The target was the UPF0235 protein glr3835 from Gloeobacter violaceus. Its binding site combined proline- and glycine-containing loops with neighbouring strands and helices that carried several charged side chains.

Target sequence: MRSPLPPMPDPEAFPPGAVSVDAGGITLTVWAQPRASCSEVVGWQQNAFKVRLAAPPVEGKANAECVALIAAFFGVPRRQVSLVQGQQGRHKKIRIEAPADLLLVALQKLS

Starting binder, a nanobody (VHH): QVQLVESGGGLVQPGGSLRLSCAASGRGGAFSNFKFMAWFRQAPGQGLEAVATIFSDGGSTYYADSVKGRFTISRDNSKNTLYLQMNSLRAEDTAVYYCAAINRYRPGYVYWGQGTLVTVSS

Predicted structure:
Amino acid sequence: MRSPLPPMPDPEAFPPGAVSVDAGGITLTVWAQPRASCSEVVGWQQNAFKVRLAAPPVEGKANAECVALIAAFFGVPRRQVSLVQGQQGRHKKIRIEAPADLLLVALQKLS
Amino acid sequence: QVQLVESGGGLVQPGGSLRLSCAASGRGGAFSNFKFMAWFRQAPGQGLEAVATIFSDGGSTYYADSVKGRFTISRDNSKNTLYLQMNSLRAEDTAVYYCAAINRYRPGYVYWGQGTLVTVSS
Repeated sequence: MRSPLPPMPDPEAFPPGAVSVDAGGITLTVWAQPRASCSEVVGWQQNAFKVRLAAPPVEGKANAECVALIAAFFGVPRRQVSLVQGQQGRHKKIRIEAPADLLLVALQKLS
Repeated sequence: QVQLVESGGGLVQPGGSLRLSCAASGRGGAFSNFKFMAWFRQAPGQGLEAVATIFSDGGSTYYADSVKGRFTISRDNSKNTLYLQMNSLRAEDTAVYYCAAINRYRPGYVYWGQGTLVTVSS
């Protein structure tokens, strides 16, 4: 039991498929809505972490704003947050690299 | 092969202070090879809890609410050493404290130290 891995999250704590966890962080399924009046975290909707983005849906701008919003939500450096899937769509997989238990606490406060 | 060795644990009275150190050595042990380093703790009968994190670029930090304002994580890159300054210690801070380093190039791969015991008791 030396070098234990962090415990996996309770699968009922979050919508199915919305959060995956490993020792170095989490991967979050994000539903991004562009052309909103302001950038904001909405919460859980349709098995995803929904965000609204002020940026238009042009390649790069909406993705960069999404990454920045997620980084600000968790209070981690932007370099710890990356888009790993869904560059061209509204449904994205976002990787956050920080201790997973601290990230999961932040998500649970949203509920 | 990266090796992390913690030191500085011991017995201290409530309200006291203690400074933990974690020396990183071996191939790949330079801090530029990590995404972040962190201190975790495990109290008797409890799960592992991250208490403080320092990110490899810029030195940004991230703390658990339970230690914010009392603990300070820092590093000395020239000595390849991570520190945890613990002030205003409480009985609930009693735990084995582990240093961890997350590999930049192998996602999910974590190097762990052996741990150092901190006991806060009056």

Residues are numbered sequentially along each chain, not by an antibody convention. Nothing here was measured: all structures and outcomes were computed.

## Mutant 1

In the Phe31→Leu + Phe36→Tyr + Tyr62→Val variant, the binder's predicted hold on the target was stronger. In CDR1, Tyr36 kept phenylalanine's packing against target Gly24, Glu97, Ala98 and Pro99, and added hydrogen bonds to the Gly24 and Ala98 backbone. In CDR2, Val62 gave up a hydrogen bond to the backbone of target Phe74 and most of its packing, while position 31 had no lasting contact either way. The new hydroxyl plausibly outweighed those losses, although it was not tested alone. All three mutations were carried forward.

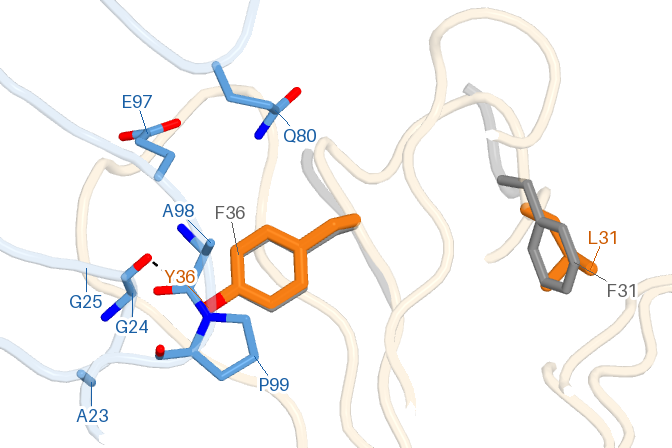
Phe36→Tyr + Phe31→Leu with target Gly24, Glu97, Ala98 and Pro99, showing old side chains in gray, new ones in orange and target residues in blue. The close-ups each come from a single predicted structure, whose polar contacts are dashed; the text counts only contacts that most of the models share.

## Mutant 2

Relative to the best design so far, Lys35→Gln + Tyr36→Thr was predicted to bind far worse, and it was discarded. Neutral Gln35 lost lysine's salt bridge to target Glu97. The short Thr36 hydrogen-bonded to target Gln80 but surrendered tyrosine's packing and backbone bonds. New hydrogen bonds from binder Ser56 to target Arg79 apparently could not compensate.

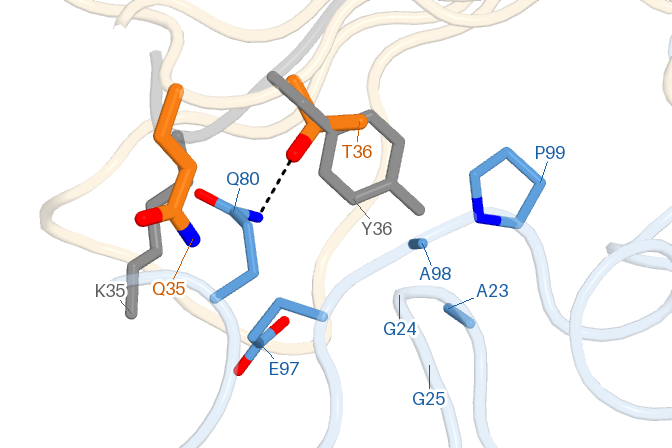
Tyr36→Thr + Lys35→Gln with target Gly24, Gln80 and Glu97.

## Mutant 3

When Thr53→Trp + Val110→Ile was introduced, predicted binding weakened greatly, and neither mutation was kept. Thr53 in CDR2 had rested against target Pro99, and Val110 in CDR3 against target Ala23. No reliable complex emerged, so crowding by the much larger tryptophan was only an inference.

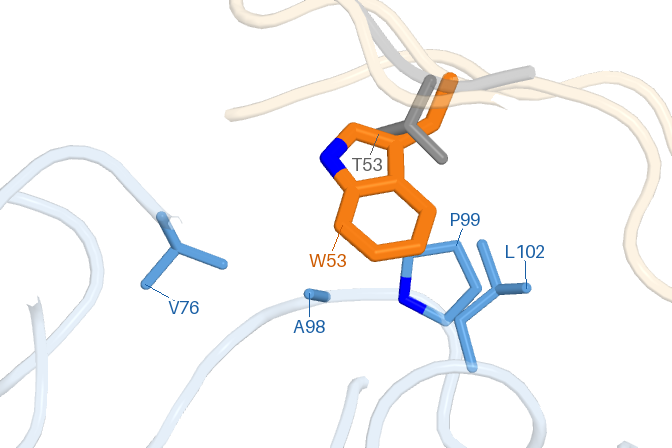
Thr53→Trp with target Val76, Ala98 and Pro99.

## Mutant 4

The Leu31→Phe + Tyr36→Gly + Asn103→Asp mutant was expected to bind far less avidly than the best design so far. It could not be placed with confidence and was dropped. Of the replaced residues, only Tyr36 had steadily touched the target, making the loss of its ring and hydroxyl the likeliest cause.

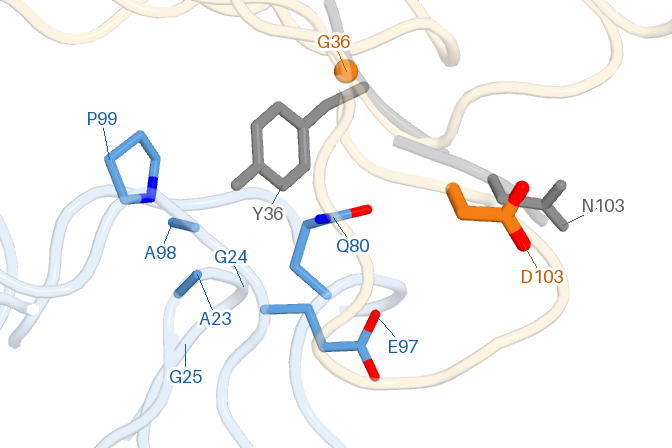
Tyr36→Gly + Asn103→Asp with target Gly24, Glu97 and Pro99.

## Mutant 5

In the Asp57→Ala + Ile102→Leu variant, the modelled hold on the target was stronger. In CDR2, Ala57 still leaned on target Arg79 but no longer on Pro77; the aspartate had formed no salt bridge there. In CDR3, Ile102 had merely grazed target Gly24, whereas leucine, which branches farther from the backbone, packed against target Glu97. Either change might have helped, and both were retained.

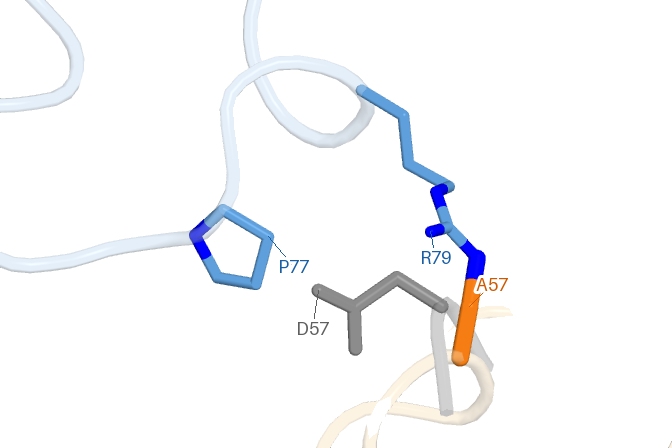
Asp57→Ala with target Pro77 and Arg79.

## Mutant 6

Compared with the best design so far, Thr53→Trp + Ala57→Gln + Ser60→Phe was computed to bind far worse. It gave no trustworthy structure and was rejected. Each mutation enlarged a small CDR2 residue, beside target Pro99, Arg79 and Pro77 respectively. As in mutant 3, tryptophan may have lacked room.

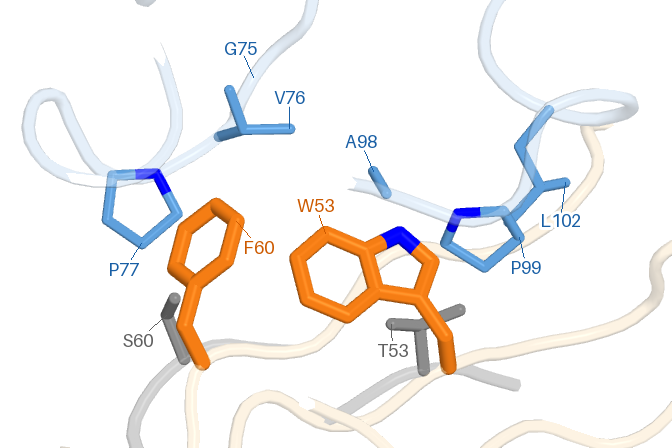
Thr53→Trp + Ser60→Phe with target Pro77 and Pro99.

## Mutant 7

With Tyr36→Phe + Val62→Tyr + Leu102→Gly introduced, predicted binding fell sharply. The binder's placement became uncertain, and the mutant was set aside. Phe36 and Tyr62 had been tolerated in the starting design, so suspicion fell on Gly102, which had no side chain to lay against target Glu97. Losing the hydroxyl of binder Tyr36 may have added to the cost.

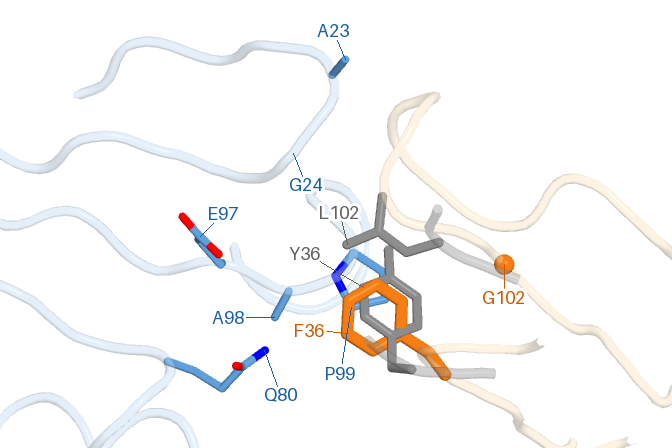
Tyr36→Phe + Leu102→Gly with target Gly24 and Glu97.

## Mutant 8

The Ser56→Tyr + Ser60→Met + Leu102→His mutant was predicted to bind much less avidly and was not kept. Ser56 had made no stable contact, Ser60 had brushed target Pro77, and binder Leu102 had met target Glu97. Added CDR2 bulk or the more polar histidine could have interfered, but no dependable model distinguished them.

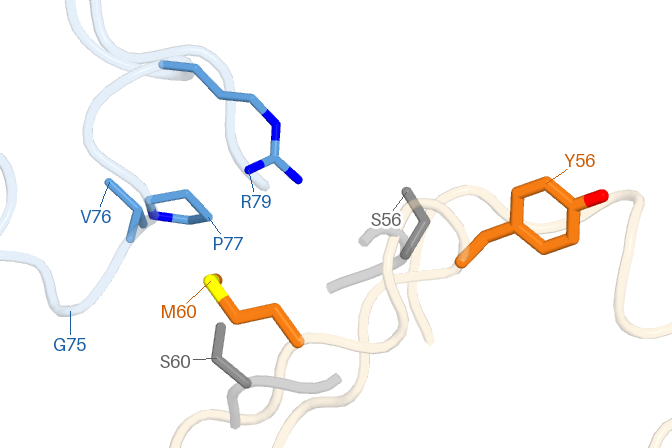
Ser60→Met + Ser56→Tyr with target Pro77 and Arg79.

## Mutant 9

In the Lys35→Phe + Tyr36→Gly + Ala57→Asp variant, the computed hold was far weaker. It had no well-defined binding mode and was discarded. Asp57 had been tolerated earlier, so the probable cause was the removal of the salt bridge to target Glu97 together with the neighbouring tyrosine.

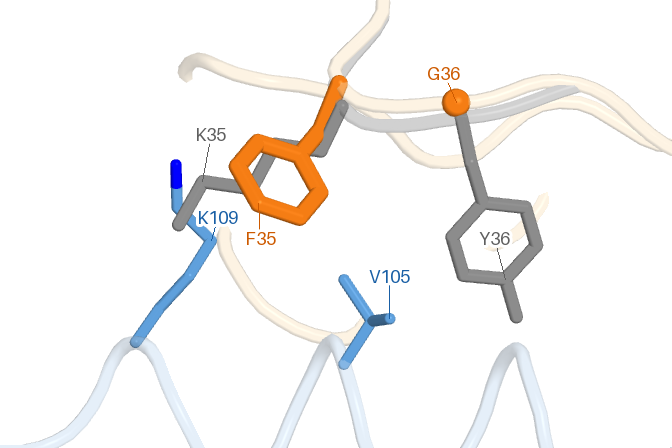
Tyr36→Gly + Lys35→Phe with target Val105 and Lys109, the old binder overlaid on the new pose.

## Mutant 10

Relative to the best design so far, Tyr105→Phe + Arg106→Ser was predicted to bind about the same, and it was not adopted. Neither CDR3 position engaged the target steadily, before or after. Elsewhere, binder Leu102 gained packing against target Gly24, while binder Arg104 approached the like-charged target Arg79, effects that may have cancelled.

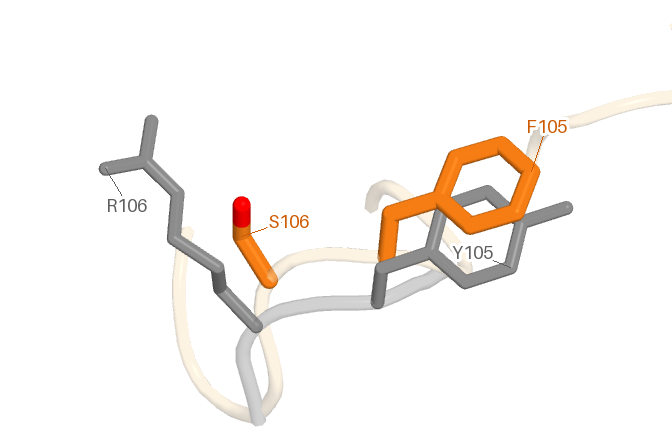
Tyr105→Phe + Arg106→Ser, with no target residue near enough to draw.

## Mutant 11

When Lys35→Phe + Phe55→Tyr + Ala57→Asp was introduced, modelled binding weakened severely. The mutant found no convincing orientation and was dropped. It lacked the positive partner for target Glu97, and it added a hydroxyl to a CDR2 ring that had nestled among target Val76, Pro77, Gln80 and Ala98. Either change could have been costly.

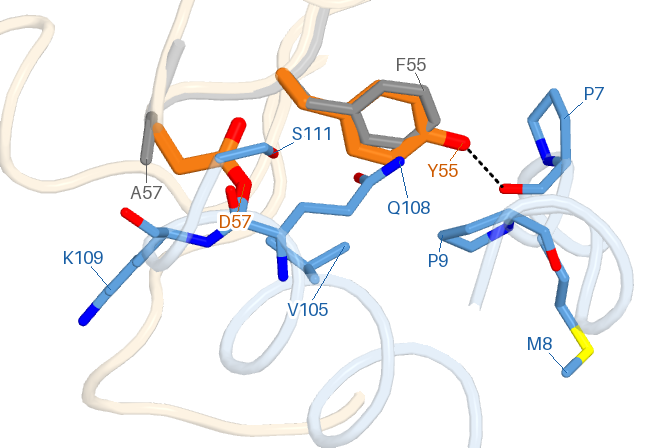
Phe55→Tyr + Ala57→Asp with target Met8, Val105 and Lys109, the old binder overlaid on the new pose.

## Mutant 12

The Phe55→Ile + Ser60→Leu + Leu102→Asn mutant was expected to bind far less avidly and was rejected. Isoleucine perhaps covered target Val76 and Pro77 less well than a flat ring, and polar asparagine may have replaced leucine poorly beside target Glu97. The new contacts were too uncertain to tell.

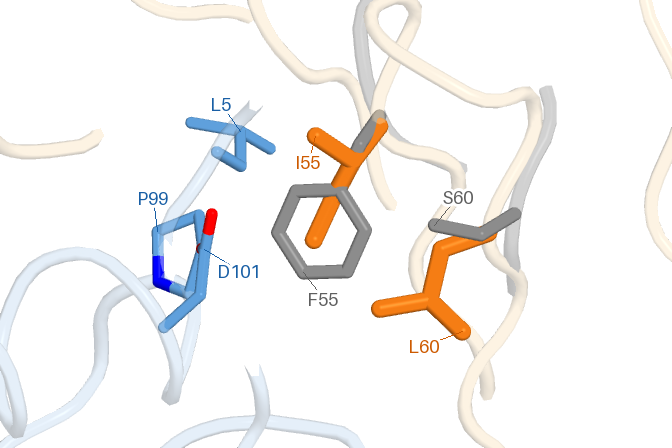
Phe55→Ile + Ser60→Leu with target Leu5, Pro99 and Asp101, the old binder overlaid on the new pose.

## Mutant 13

In the Lys35→Tyr + Phe55→Tyr variant, the predicted hold was much weaker. No credible complex formed, and neither mutation was kept. As in mutant 11, losing the charge opposite target Glu97 coincided with adding a hydroxyl at a largely nonpolar patch, so the two effects could not be separated.

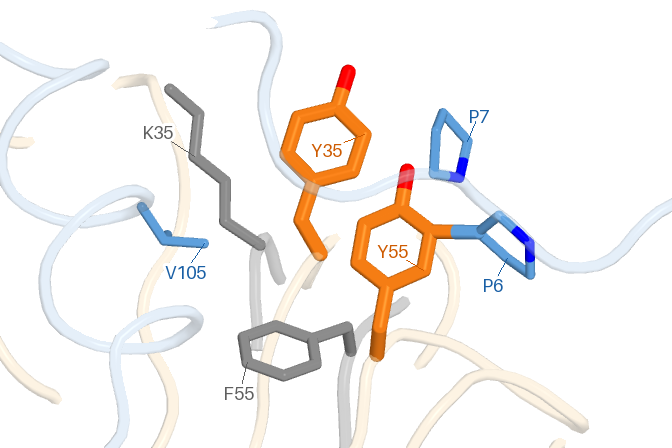
Phe55→Tyr + Lys35→Tyr with target Pro6, Pro7 and Val105, the old binder overlaid on the new pose.

## Mutant 14

Against the best design so far, Phe55→Ser + Ser60→Tyr + Gly108→Phe was computed to bind far worse. Its placement was unresolved, and it was discarded. Serine removed the ring covering target Val76 and Pro77, while large aromatics replaced small residues that had only skimmed the target. Lost packing and crowding were both plausible.

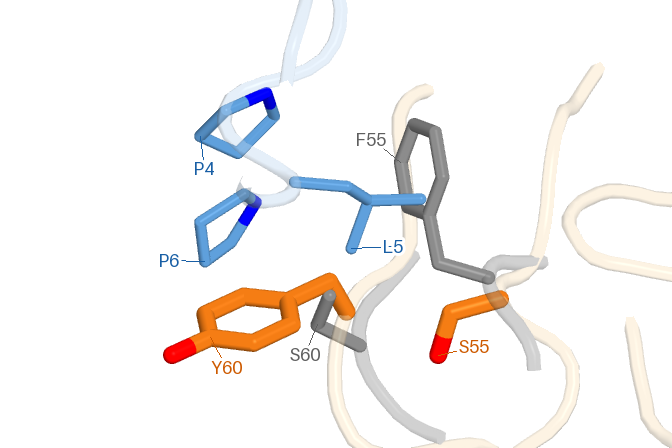
Phe55→Ser + Ser60→Tyr with target Pro4, Leu5 and Pro6, the old binder overlaid on the new pose.

## Mutant 15

With Ala57→Tyr + Gly108→His introduced, predicted binding stayed about the same, and the pair was not adopted. Tyr57 lay against target Arg79, as alanine had. In CDR3, His108 turned glycine's glancing contacts into packing against target Asp22 and Arg95, with a hydrogen bond to Asp22. However, binder Asp65 lost its salt bridge to target Lys109, possibly offsetting these and other gains.

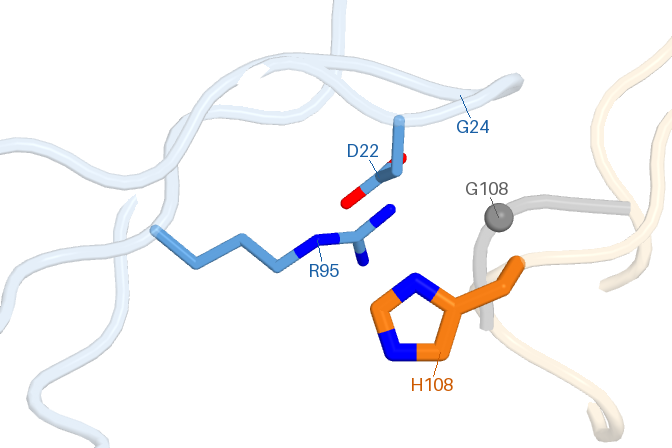
Gly108→His with target Asp22, Gly24 and Arg95.

## Mutant 16

The Lys35→Glu + Tyr36→Ser + Val110→Ile mutant was predicted to bind far less avidly. It yielded no reliable structure and was rejected. Glu35 would presumably have repelled target Glu97, lysine's former partner, and serine was probably too short to reach from target Gly24 to Pro99 as tyrosine had.

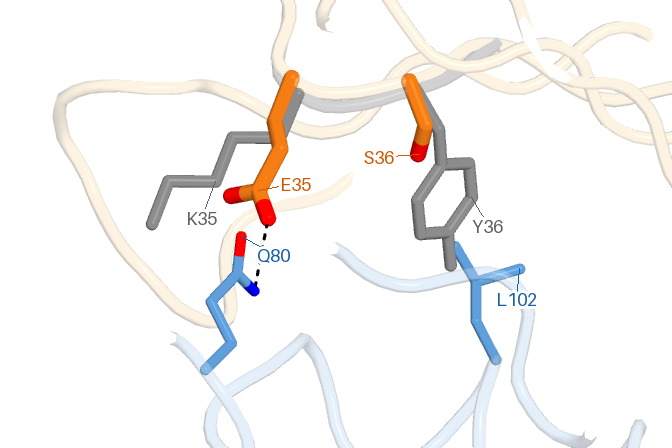
Tyr36→Ser + Lys35→Glu with target Gln80 and Leu102, the old binder overlaid on the new pose.

## Mutant 17

Relative to the best design so far, Gly29→Ser + Asn103→Asp + Tyr109→Arg was predicted to bind slightly better, and all three were kept. None of these CDR1 and CDR3 positions made a persistent contact before or after, so their own contacts did not explain the gain. Binder Leu102 added packing against target Gly24, but it had also done so in mutants 10 and 15 without net benefit.

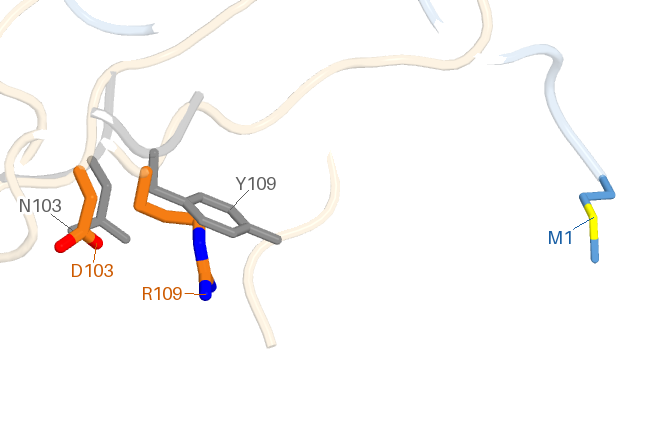
Tyr109→Arg + Asn103→Asp with target Met1.

## The final design

Mutant 17 was the best overall, carrying Gly29→Ser + Phe31→Leu + Phe36→Tyr + Asp57→Ala + Tyr62→Val + Ile102→Leu + Asn103→Asp + Tyr109→Arg. It was predicted to bind far better than the starting design, with moderate confidence in the modelled interface.

Final sequence: QVQLVESGGGLVQPGGSLRLSCAASGRGSALSNFKYMAWFRQAPGQGLEAVATIFSAGGSTVYADSVKGRFTISRDNSKNTLYLQMNSLRAEDTAVYYCAALDRYRPGRVYWGQGTLVTVSS

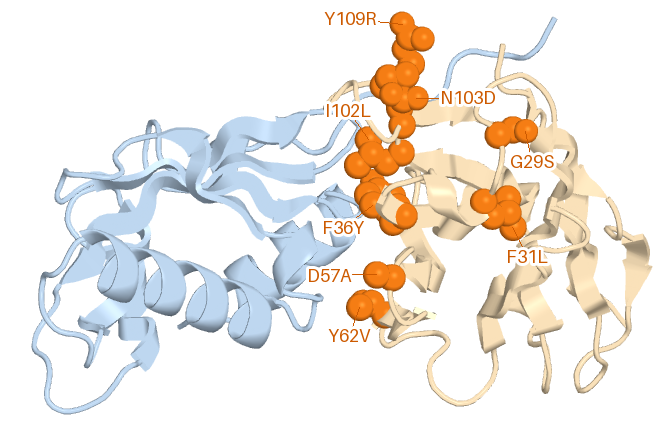
The final complex, with the target pale blue, the binder pale orange and side chains differing from the start as orange spheres.

The predictions favored a binder centred on the target's Glu97–Pro99 stretch. Binder position 35 supplied a positive charge for target Glu97, and position 36 a tyrosine that both packed there and hydrogen-bonded to the backbone of target Gly24. Compact Thr53 met target Pro99, the nonpolar ring of Phe55 covered target Val76 and Pro77, and binder Leu102 lay against target Gly24 and Glu97. Binder framework residues Phe40, Leu48, Ala50 and Asp65 also made contacts but were never varied.

Binder position 57 accepted small or large side chains, and CDR3 positions away from the interface tolerated change. The predictions disfavored designs that replaced Lys35, Tyr36 or Phe55, put tryptophan at 53, enlarged Ser60, or made position 102 tiny or polar. Because the mutations always came in groups, each of these preferences remained an inference.